Minibinder variants against bacterial L-rhamnose mutarotase

The target is bacterial L-rhamnose mutarotase.

Target sequence: MQRMGMVIGIAPDRIAEYKTLHAAVWPQVLARLTAAHVGNYSIFLREPENLLFGYWEYHGEDFEADMAAIAADPETQRWWTFCAPCQQPLASRAEGEHWAMMEQVFYLA

Starting binder sequence: SARERYRRALIARIPNSRATLDEYFERNPAGADPEGAERLIEFFLSQVLNGRRAYRRAIERERRR

The two are predicted to dock like this:
């Protein structure tokens, strides 16, 4: 099991749209996340810095395959066409990242 | 064009993405939201190539701790 924290910017004029979308995430999108062994997925918004902080727990054995299965789903792809335009990737992200991955520096069970 | 090159790259690597991208650009004609379109293409590319690299790096860091 892997605890993953991630951060991305959000366009200020897209915050309301993003919150509306995430108040009713499409059921097939949720099902694909669950099928990919993702659980305890939360997204936090911080204004006025306009950052989204994601946290999830991955319980699978092949992360690449699980993420590829999500990416292949047409309903999930359609969902992303609404969400991704709202997001503003950080300049400091590693090569090839969209959400910037964060280092875990503390854990208490 | 740049948009066409990116579209071809995504279609080749992400199953079912042709119909999805065609629908998005029909909904968002050229010039309507150029920054949003760029973010979408970049996001899709990250879901195939970059997710793997990010995950592999996270595992390597954990093994070194």
């Amino acid at each position: 099991m892997q605890r993953m924290g991630m951060v991305i910017g959000i366009a200020p004029d897209r915050i309301a749209e993003y919150k509306t979308l995430h108040a009713a995430v499409w059921p097939q999108v949720l099902a694909r996340l669950t099928a990919a062994h993702v659980g305890n997925y939360s997204i936090f918004l911080r204004e006025p810095e306009n950052l989204l902080f994601g946290y999830w727990e991955y319980h699978g054995e092949d992360f690449e395959a699980d993420m590829a299965a999500i990416a292949a789903d047409p309903e999930t792809q359609r969902w992303w066409t609404f969400c991704a335009p709202c997001q503003q990737p950080l300049a400091s992200r590693a090569e090839g990242e969209h959400w910037a991955m964060m280092e875990q520096v503390f854990y208490l069970a | 064009s740049a948009r066409e090159r990116y579209r071809r790259a995504l279609i080749a690597r992400i199953p079912n993405s042709r119909a999805t991208l065609d629908e998005y650009f029909e909904r968002n004609p050229a010039g309507a939201d150029p920054e949003g379109a760029e973010r979408l293409i970049e996001f899709f590319l990250s879901q195939v190539l970059n997710g793997r690299r990010a995950y592999r790096r996270a595992i390597e860091r954990e093994r070194r701790r």

Every structure here is predicted, and every binding outcome is inferred from those predictions without any measurement.

Variant 1 is R13→I/P15→L, in the binder's first helix. Binder R13 has no stable partner, while P15 rests against target A72 and makes a backbone hydrogen bond to target Q77. Computed binding goes up sharply, and this becomes the parent sequence. The binder shifts so that I13 lies on target A68, A71 and A72, with L15 out of steady contact. Binder R5 and Y6 now reach target D62, while binder R53 loses its salt bridge to target E95. Isoleucine plausibly suits the nonpolar alanine patch, though this variant cannot separate the two replacements.

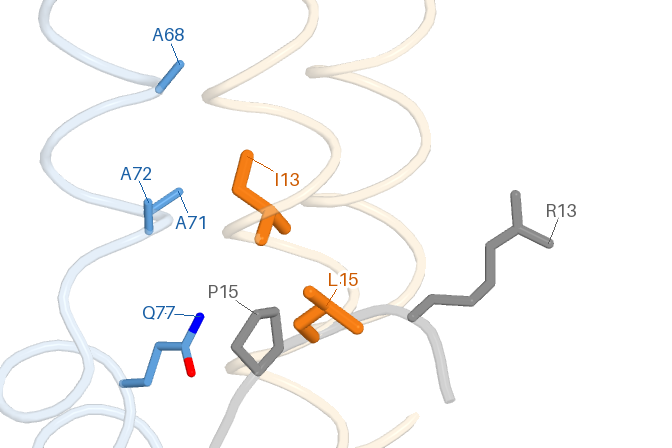
R13→I/P15→L with the old binder laid onto the new pose, showing old side chains in gray, new ones in orange and target A68, A71, A72 and Q77 in blue. Throughout, dashed lines are the polar contacts of just the one model drawn; a bond that most other predictions lack is treated as absent in the text.

Variant 2 is Y6→H/I13→R. In the first helix, binder Y6 lies against target E64 and A65 and hydrogen bonds to target D62 and the A65 backbone, while I13 covers the alanine patch. This is a much poorer predicted binder, and it is dropped. No reliable placement on the target emerges, so neither replacement can be singled out.

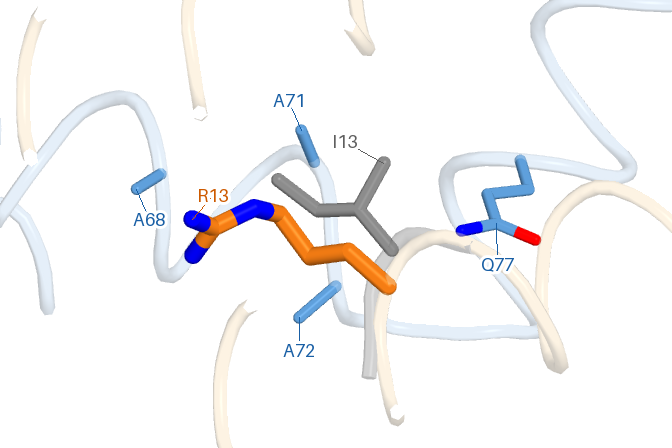
I13→R with target A68, A71, A72 and Q77.

Variant 3, A12→Y/Y24→T, also alters the first helix, where binder A12 grazes target A72 and Y24 leans on target T81. Computed binding falls steeply, and the parent sequence stays. The complex is too uncertain to assign contacts. Crowding at position 12 and loss of the ring at 24 are both possible causes.

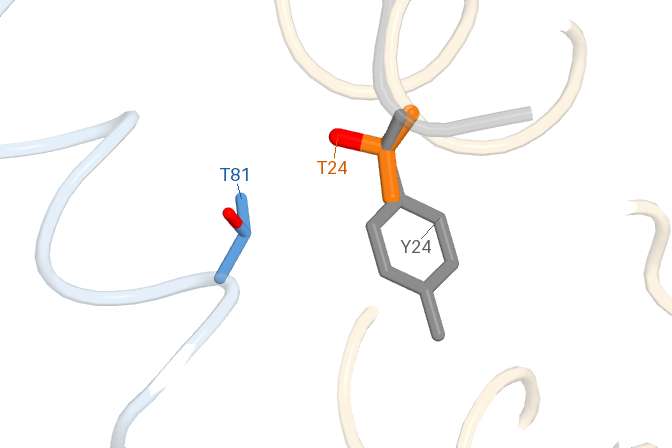
Y24→T with target T81.

Variant 4 is L15→R, at a binder position with no lasting target contact. Computed binding is essentially unchanged, and L15 is retained. Arginine finds no partner either, which probably explains why a charged side chain does about as well as a nonpolar one.

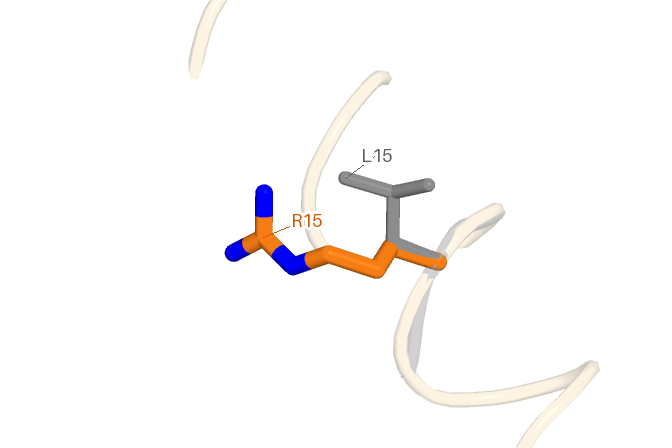
L15→R, with no target residue close enough to draw.

Variant 5 makes L40→Y in the binder's second helix, where the leucine touches target T81. The result is a poorer predicted binder and is not kept. Tyrosine reaches both T81 and P85 on the target, but binder F44 leaves target Q77 and the salt bridge from binder R5 to target D62 is lost. Other contacts form, so the larger ring may be rearranging the interface without improving the fit.

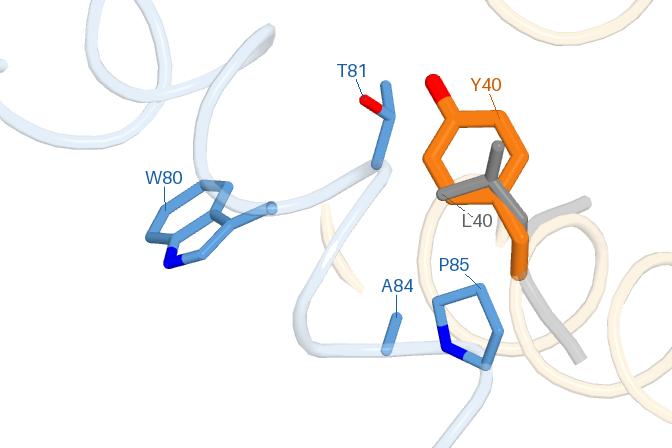
L40→Y with target W80, T81, A84 and P85.

Variant 6 is I13→R alone, replacing the isoleucine that sits on target A68, A71 and A72. Computed binding goes down a long way, so I13 stays. Arginine touches only target A71, and binder S17 loses a hydrogen bond to target Q77. In this parent sequence, the fit appears to depend on isoleucine covering the patch.

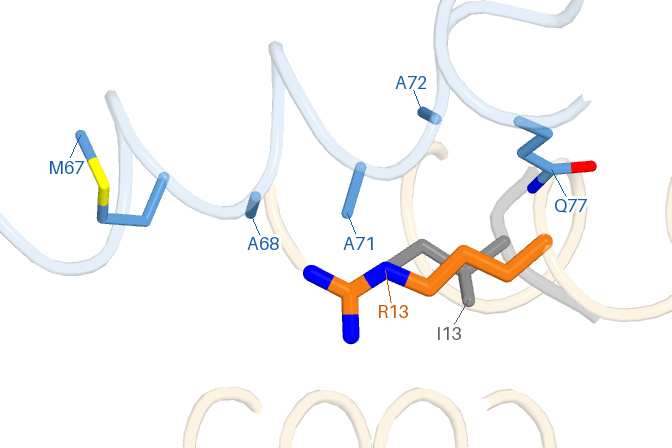
I13→R with target M67, A68, A71, A72 and Q77.

Variant 7 combines R27→K/L40→F. Binder R27, in the first helix, hydrogen bonds to target T81 and lies against target F82, close to the like charge of target R78. Binder L40 also meets T81. The pair gives a far poorer predicted binder and is discarded. With no dependable pose the cause is open, though lysine lacks arginine's flat hydrogen bonding group and phenylalanine is bulkier than leucine.

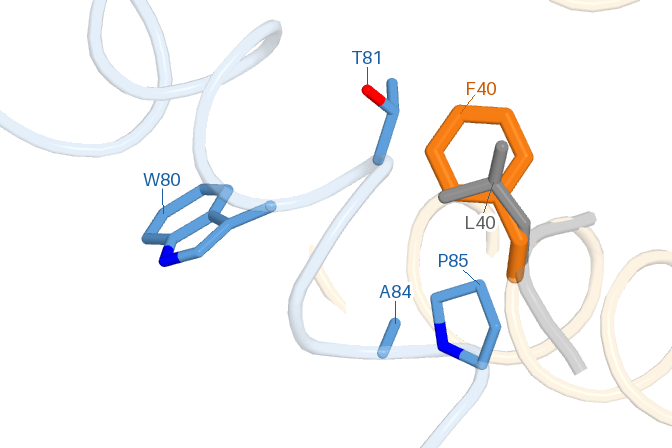
L40→F with target W80, T81, A84 and P85.

Variant 8 is T20→A, at a first-helix threonine that touches target Q77 and hydrogen bonds to it. Computed binding goes up, and A20 enters the parent sequence. Alanine fits against target Q77 and R78. Binder A12 and N16 settle onto target A72 and P74 respectively, binder S17 trades its hydrogen bonds to Q77 for packing, and binder I13 leaves target A68. A smaller residue that favors helix formation may seat this stretch well enough to outweigh the lost bonds.

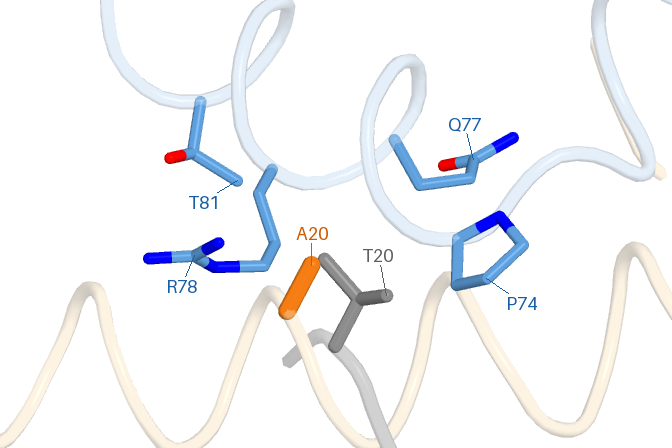
T20→A with target P74, Q77, R78 and T81.

Variant 9 is R27→F/L40→I. Binder R27 now hydrogen bonds to both the side chain and backbone of target T81 and touches target F82, while L40 rests on T81. Computed binding drops heavily, and neither replacement is kept. Binder F27 makes no stable contact, whereas I40 touches target T81 and P85. Losing the arginine's hydrogen bonds is a likely cost, but isoleucine's different branching could contribute.

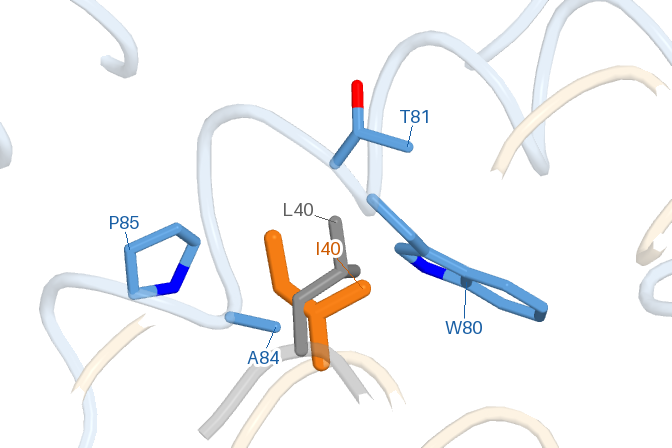
L40→I with target W80, T81, A84 and P85.

Variant 10, F25→Y, adds a hydroxyl to a first-helix residue with no regular target partner. Predicted binding stays about level, and the parent sequence keeps F25. Tyrosine also remains off the interface. The salt bridge from binder E42 to target R93 disappears, suggesting that it contributes little.

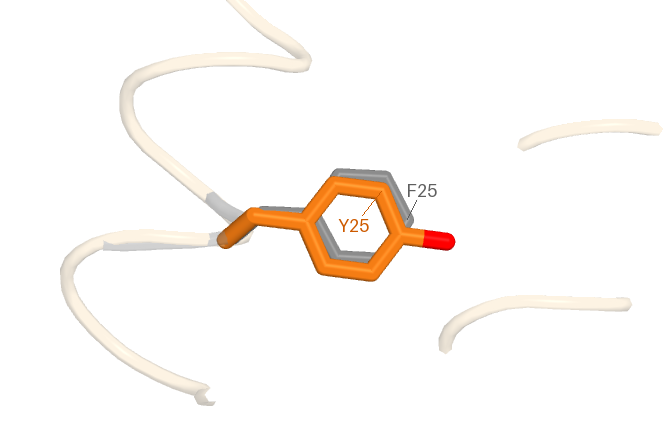
F25→Y, with no target residue near enough to show.

Variant 11 is Y6→H/I13→W. Binder Y6 lies on target E64 and A65 with hydrogen bonds to target D62 and the A65 backbone, and I13 touches target A71. This is a poorer predicted binder and is set aside. Histidine keeps the packing but neither hydrogen bond. Tryptophan spans target A71, Q77 and W80, while binder Q47 loses contact with W80. Either the shorter reach at 6 or the bulk at 13 could be responsible.

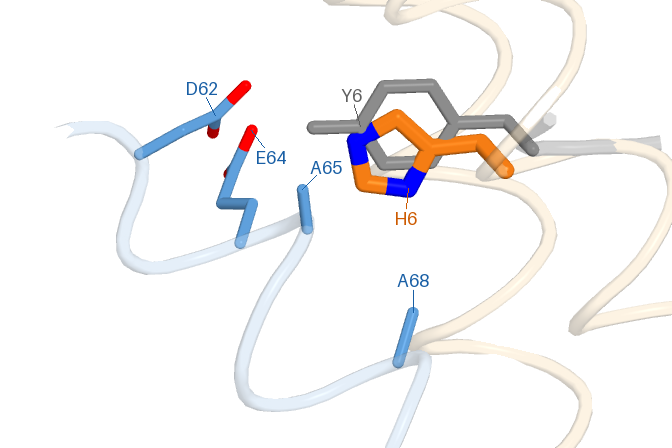
Y6→H with target D62, E64, A65 and A68.

Variant 12 applies I13→R to the parent sequence containing A20, where isoleucine touches target A71. Computed binding goes down, and I13 is retained. Arginine reaches target A68 as well as A71, and binder F44 gains contact with target Q77 and T81, so the contacts do not readily explain the decline.

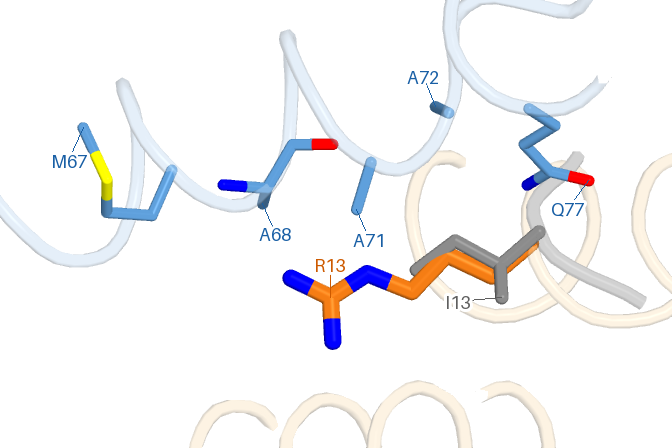
I13→R beside target M67, A68, A71, A72 and Q77.

Variant 13 is L49→R/G51→A, at two second-helix positions without steady target contact. It is a better predicted binder, and both replacements are carried forward. Neither new residue engages the target, so any benefit is presumably indirect. Alanine may stiffen the helix relative to glycine, and arginine may suit a solvent-facing position better than leucine, but the two are not tested separately.

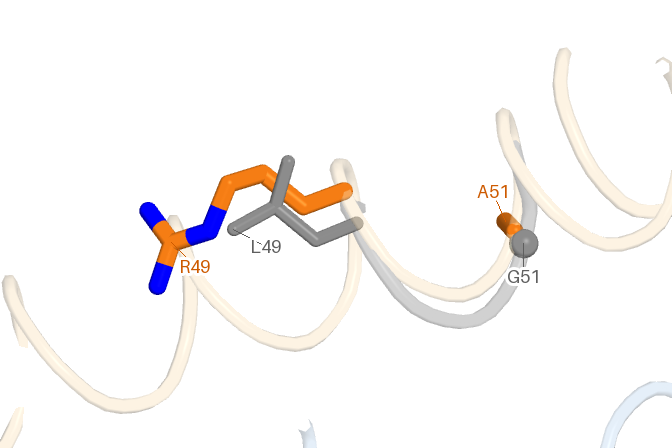
L49→R/G51→A, with no target residue close enough to draw.

Variant 14 is N50→E, in the second helix. Binder N50 sits against target G96 and hydrogen bonds to its backbone. Computed binding goes down sharply, and N50 stays. The binder adopts a different pose, with E50 touching target W26 and F82 and forming a salt bridge to target R78. Glutamate adds charge and cannot donate a hydrogen bond as an amide can, so the replacement may remove an anchor on the G96 loop.

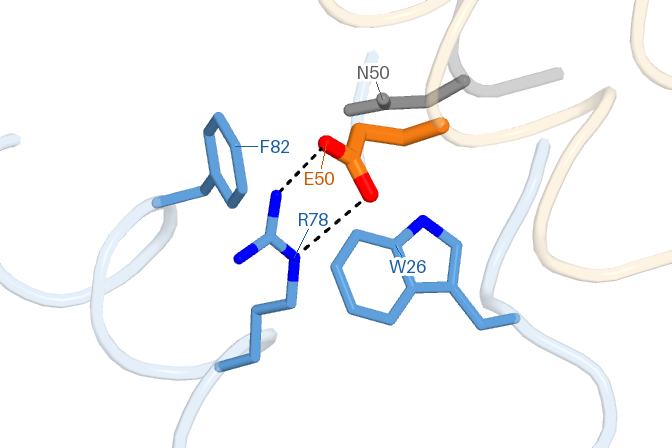
N50→E with target W26, R78 and F82, the old binder laid onto the new pose.

Variant 15 is D33→S/N50→M. Binder D33, in the loop between the helices, forms a salt bridge with target R14, and N50 holds target G96. A much poorer predicted binder results, leaving the parent sequence as it is. Serine only brushes R14, methionine lies on target M67, and binder Q47 loses its hydrogen bond to target Q77. Both replacements remove a polar link, and either loss could matter.

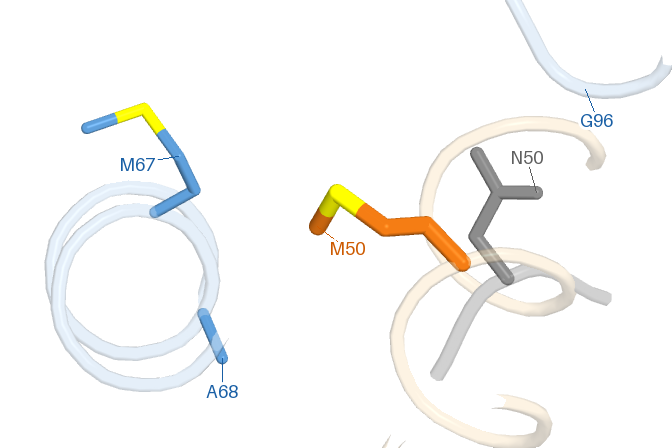
N50→M with target M67, A68 and G96.

Variant 16 is Y24→T alone, replacing the binder ring that rests on target T81. Computed binding falls by a large margin, and Y24 is retained. Threonine has no stable contact, and the binder shifts. Some contacts form elsewhere, but binder Y6 loses its packing against target E64 and its hydrogen bonds to target D62 and A65. The ring at 24 seems to help position the whole first helix.

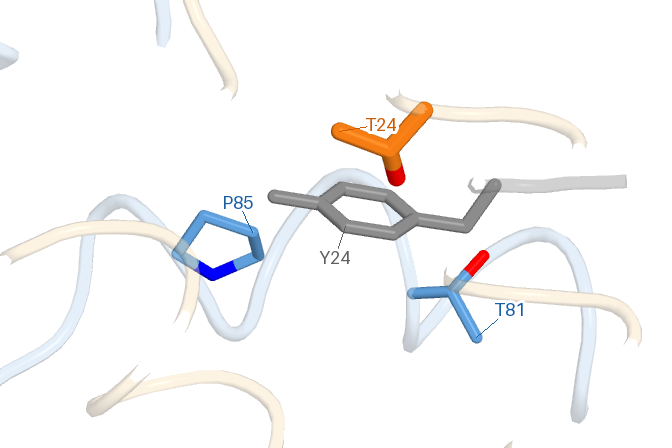
Y24→T with target T81 and P85.

Variant 17 is L40→Y/Q47→F, both in the second helix. Binder L40 touches target T81, while Q47 hydrogen bonds to target Q77 and lies against target W80. Computed binding goes down, and the pair is dropped. Tyrosine again reaches target T81 and P85. Phenylalanine touches Q77 but gives up the hydrogen bond and the W80 contact. Since L40→Y alone lowers computed binding in variant 5, the share due to Q47→F is unclear.

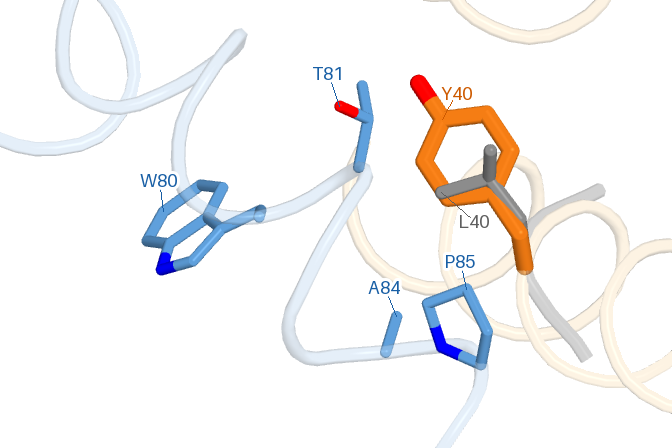
L40→Y beside target W80, T81, A84 and P85.

Variant 18 makes I13→R in the parent sequence containing R49 and A51, where isoleucine touches target A71 and A72. Computed binding goes up, and R13 is kept. Arginine touches only target A71. Binder Y6 and A9 gain contact with target A68, although Y6 loses its hydrogen bonds to target D62 and the A65 backbone. The contacts do not clearly explain the contrast with variants 6 and 12. The accumulated replacements may have made the fit less dependent on isoleucine.

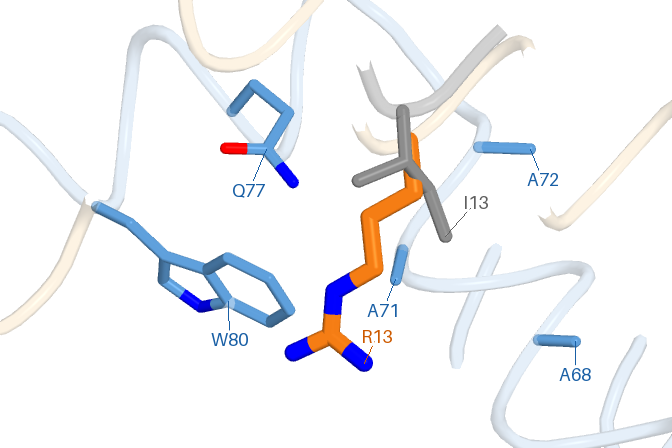
I13→R with target A68, A71, A72, Q77 and W80.

Variant 18 is the best design overall, a far better predicted binder than the start, with a confidently modelled interface. Position 13 is back to arginine, so the net change is P15→L/T20→A/L49→R/G51→A.

Final binder sequence: SARERYRRALIARILNSRAALDEYFERNPAGADPEGAERLIEFFLSQVRNARRAYRRAIERERRR

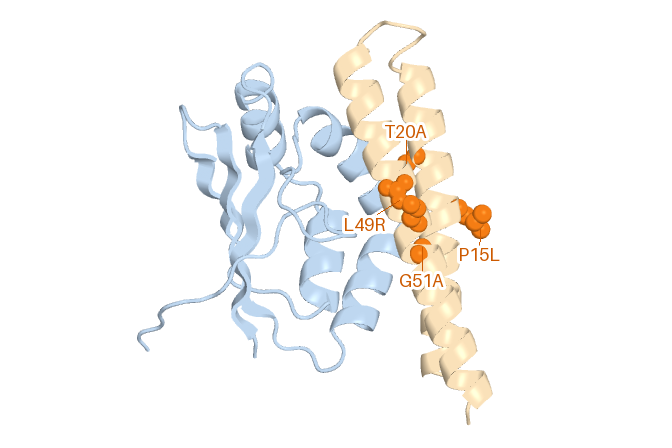
The final complex, with the target pale blue, the binder pale orange and side chains that differ from the start as orange spheres.

The predictions favor a binder that surrounds target T81 with a large ring at 24, leucine at 40 and probably a hydrogen bonding arginine at 27, although R27 is only replaced alongside L40. They also favor a small alanine at 20 against target Q77 and an asparagine amide at 50 on the backbone of target G96. Evidence is weaker for tyrosine at 6 on target E64 and A65, aspartate at 33 opposite target R14, and glutamine at 47 by target Q77 and W80, since none is replaced alone. Binder F43 sits against target W80, A84 and H98 but is never varied.

At binder position 13, facing the target's alanine patch, the predicted preference depends on context: isoleucine before L49→R/G51→A, and arginine afterward. That pair is itself favored despite making no steady target contact. The predictions argue against threonine at 24, glutamate at 50 and tyrosine at 40, and every paired variant that replaces Y24, L40 or N50 also lowers computed binding, even when new contacts appear.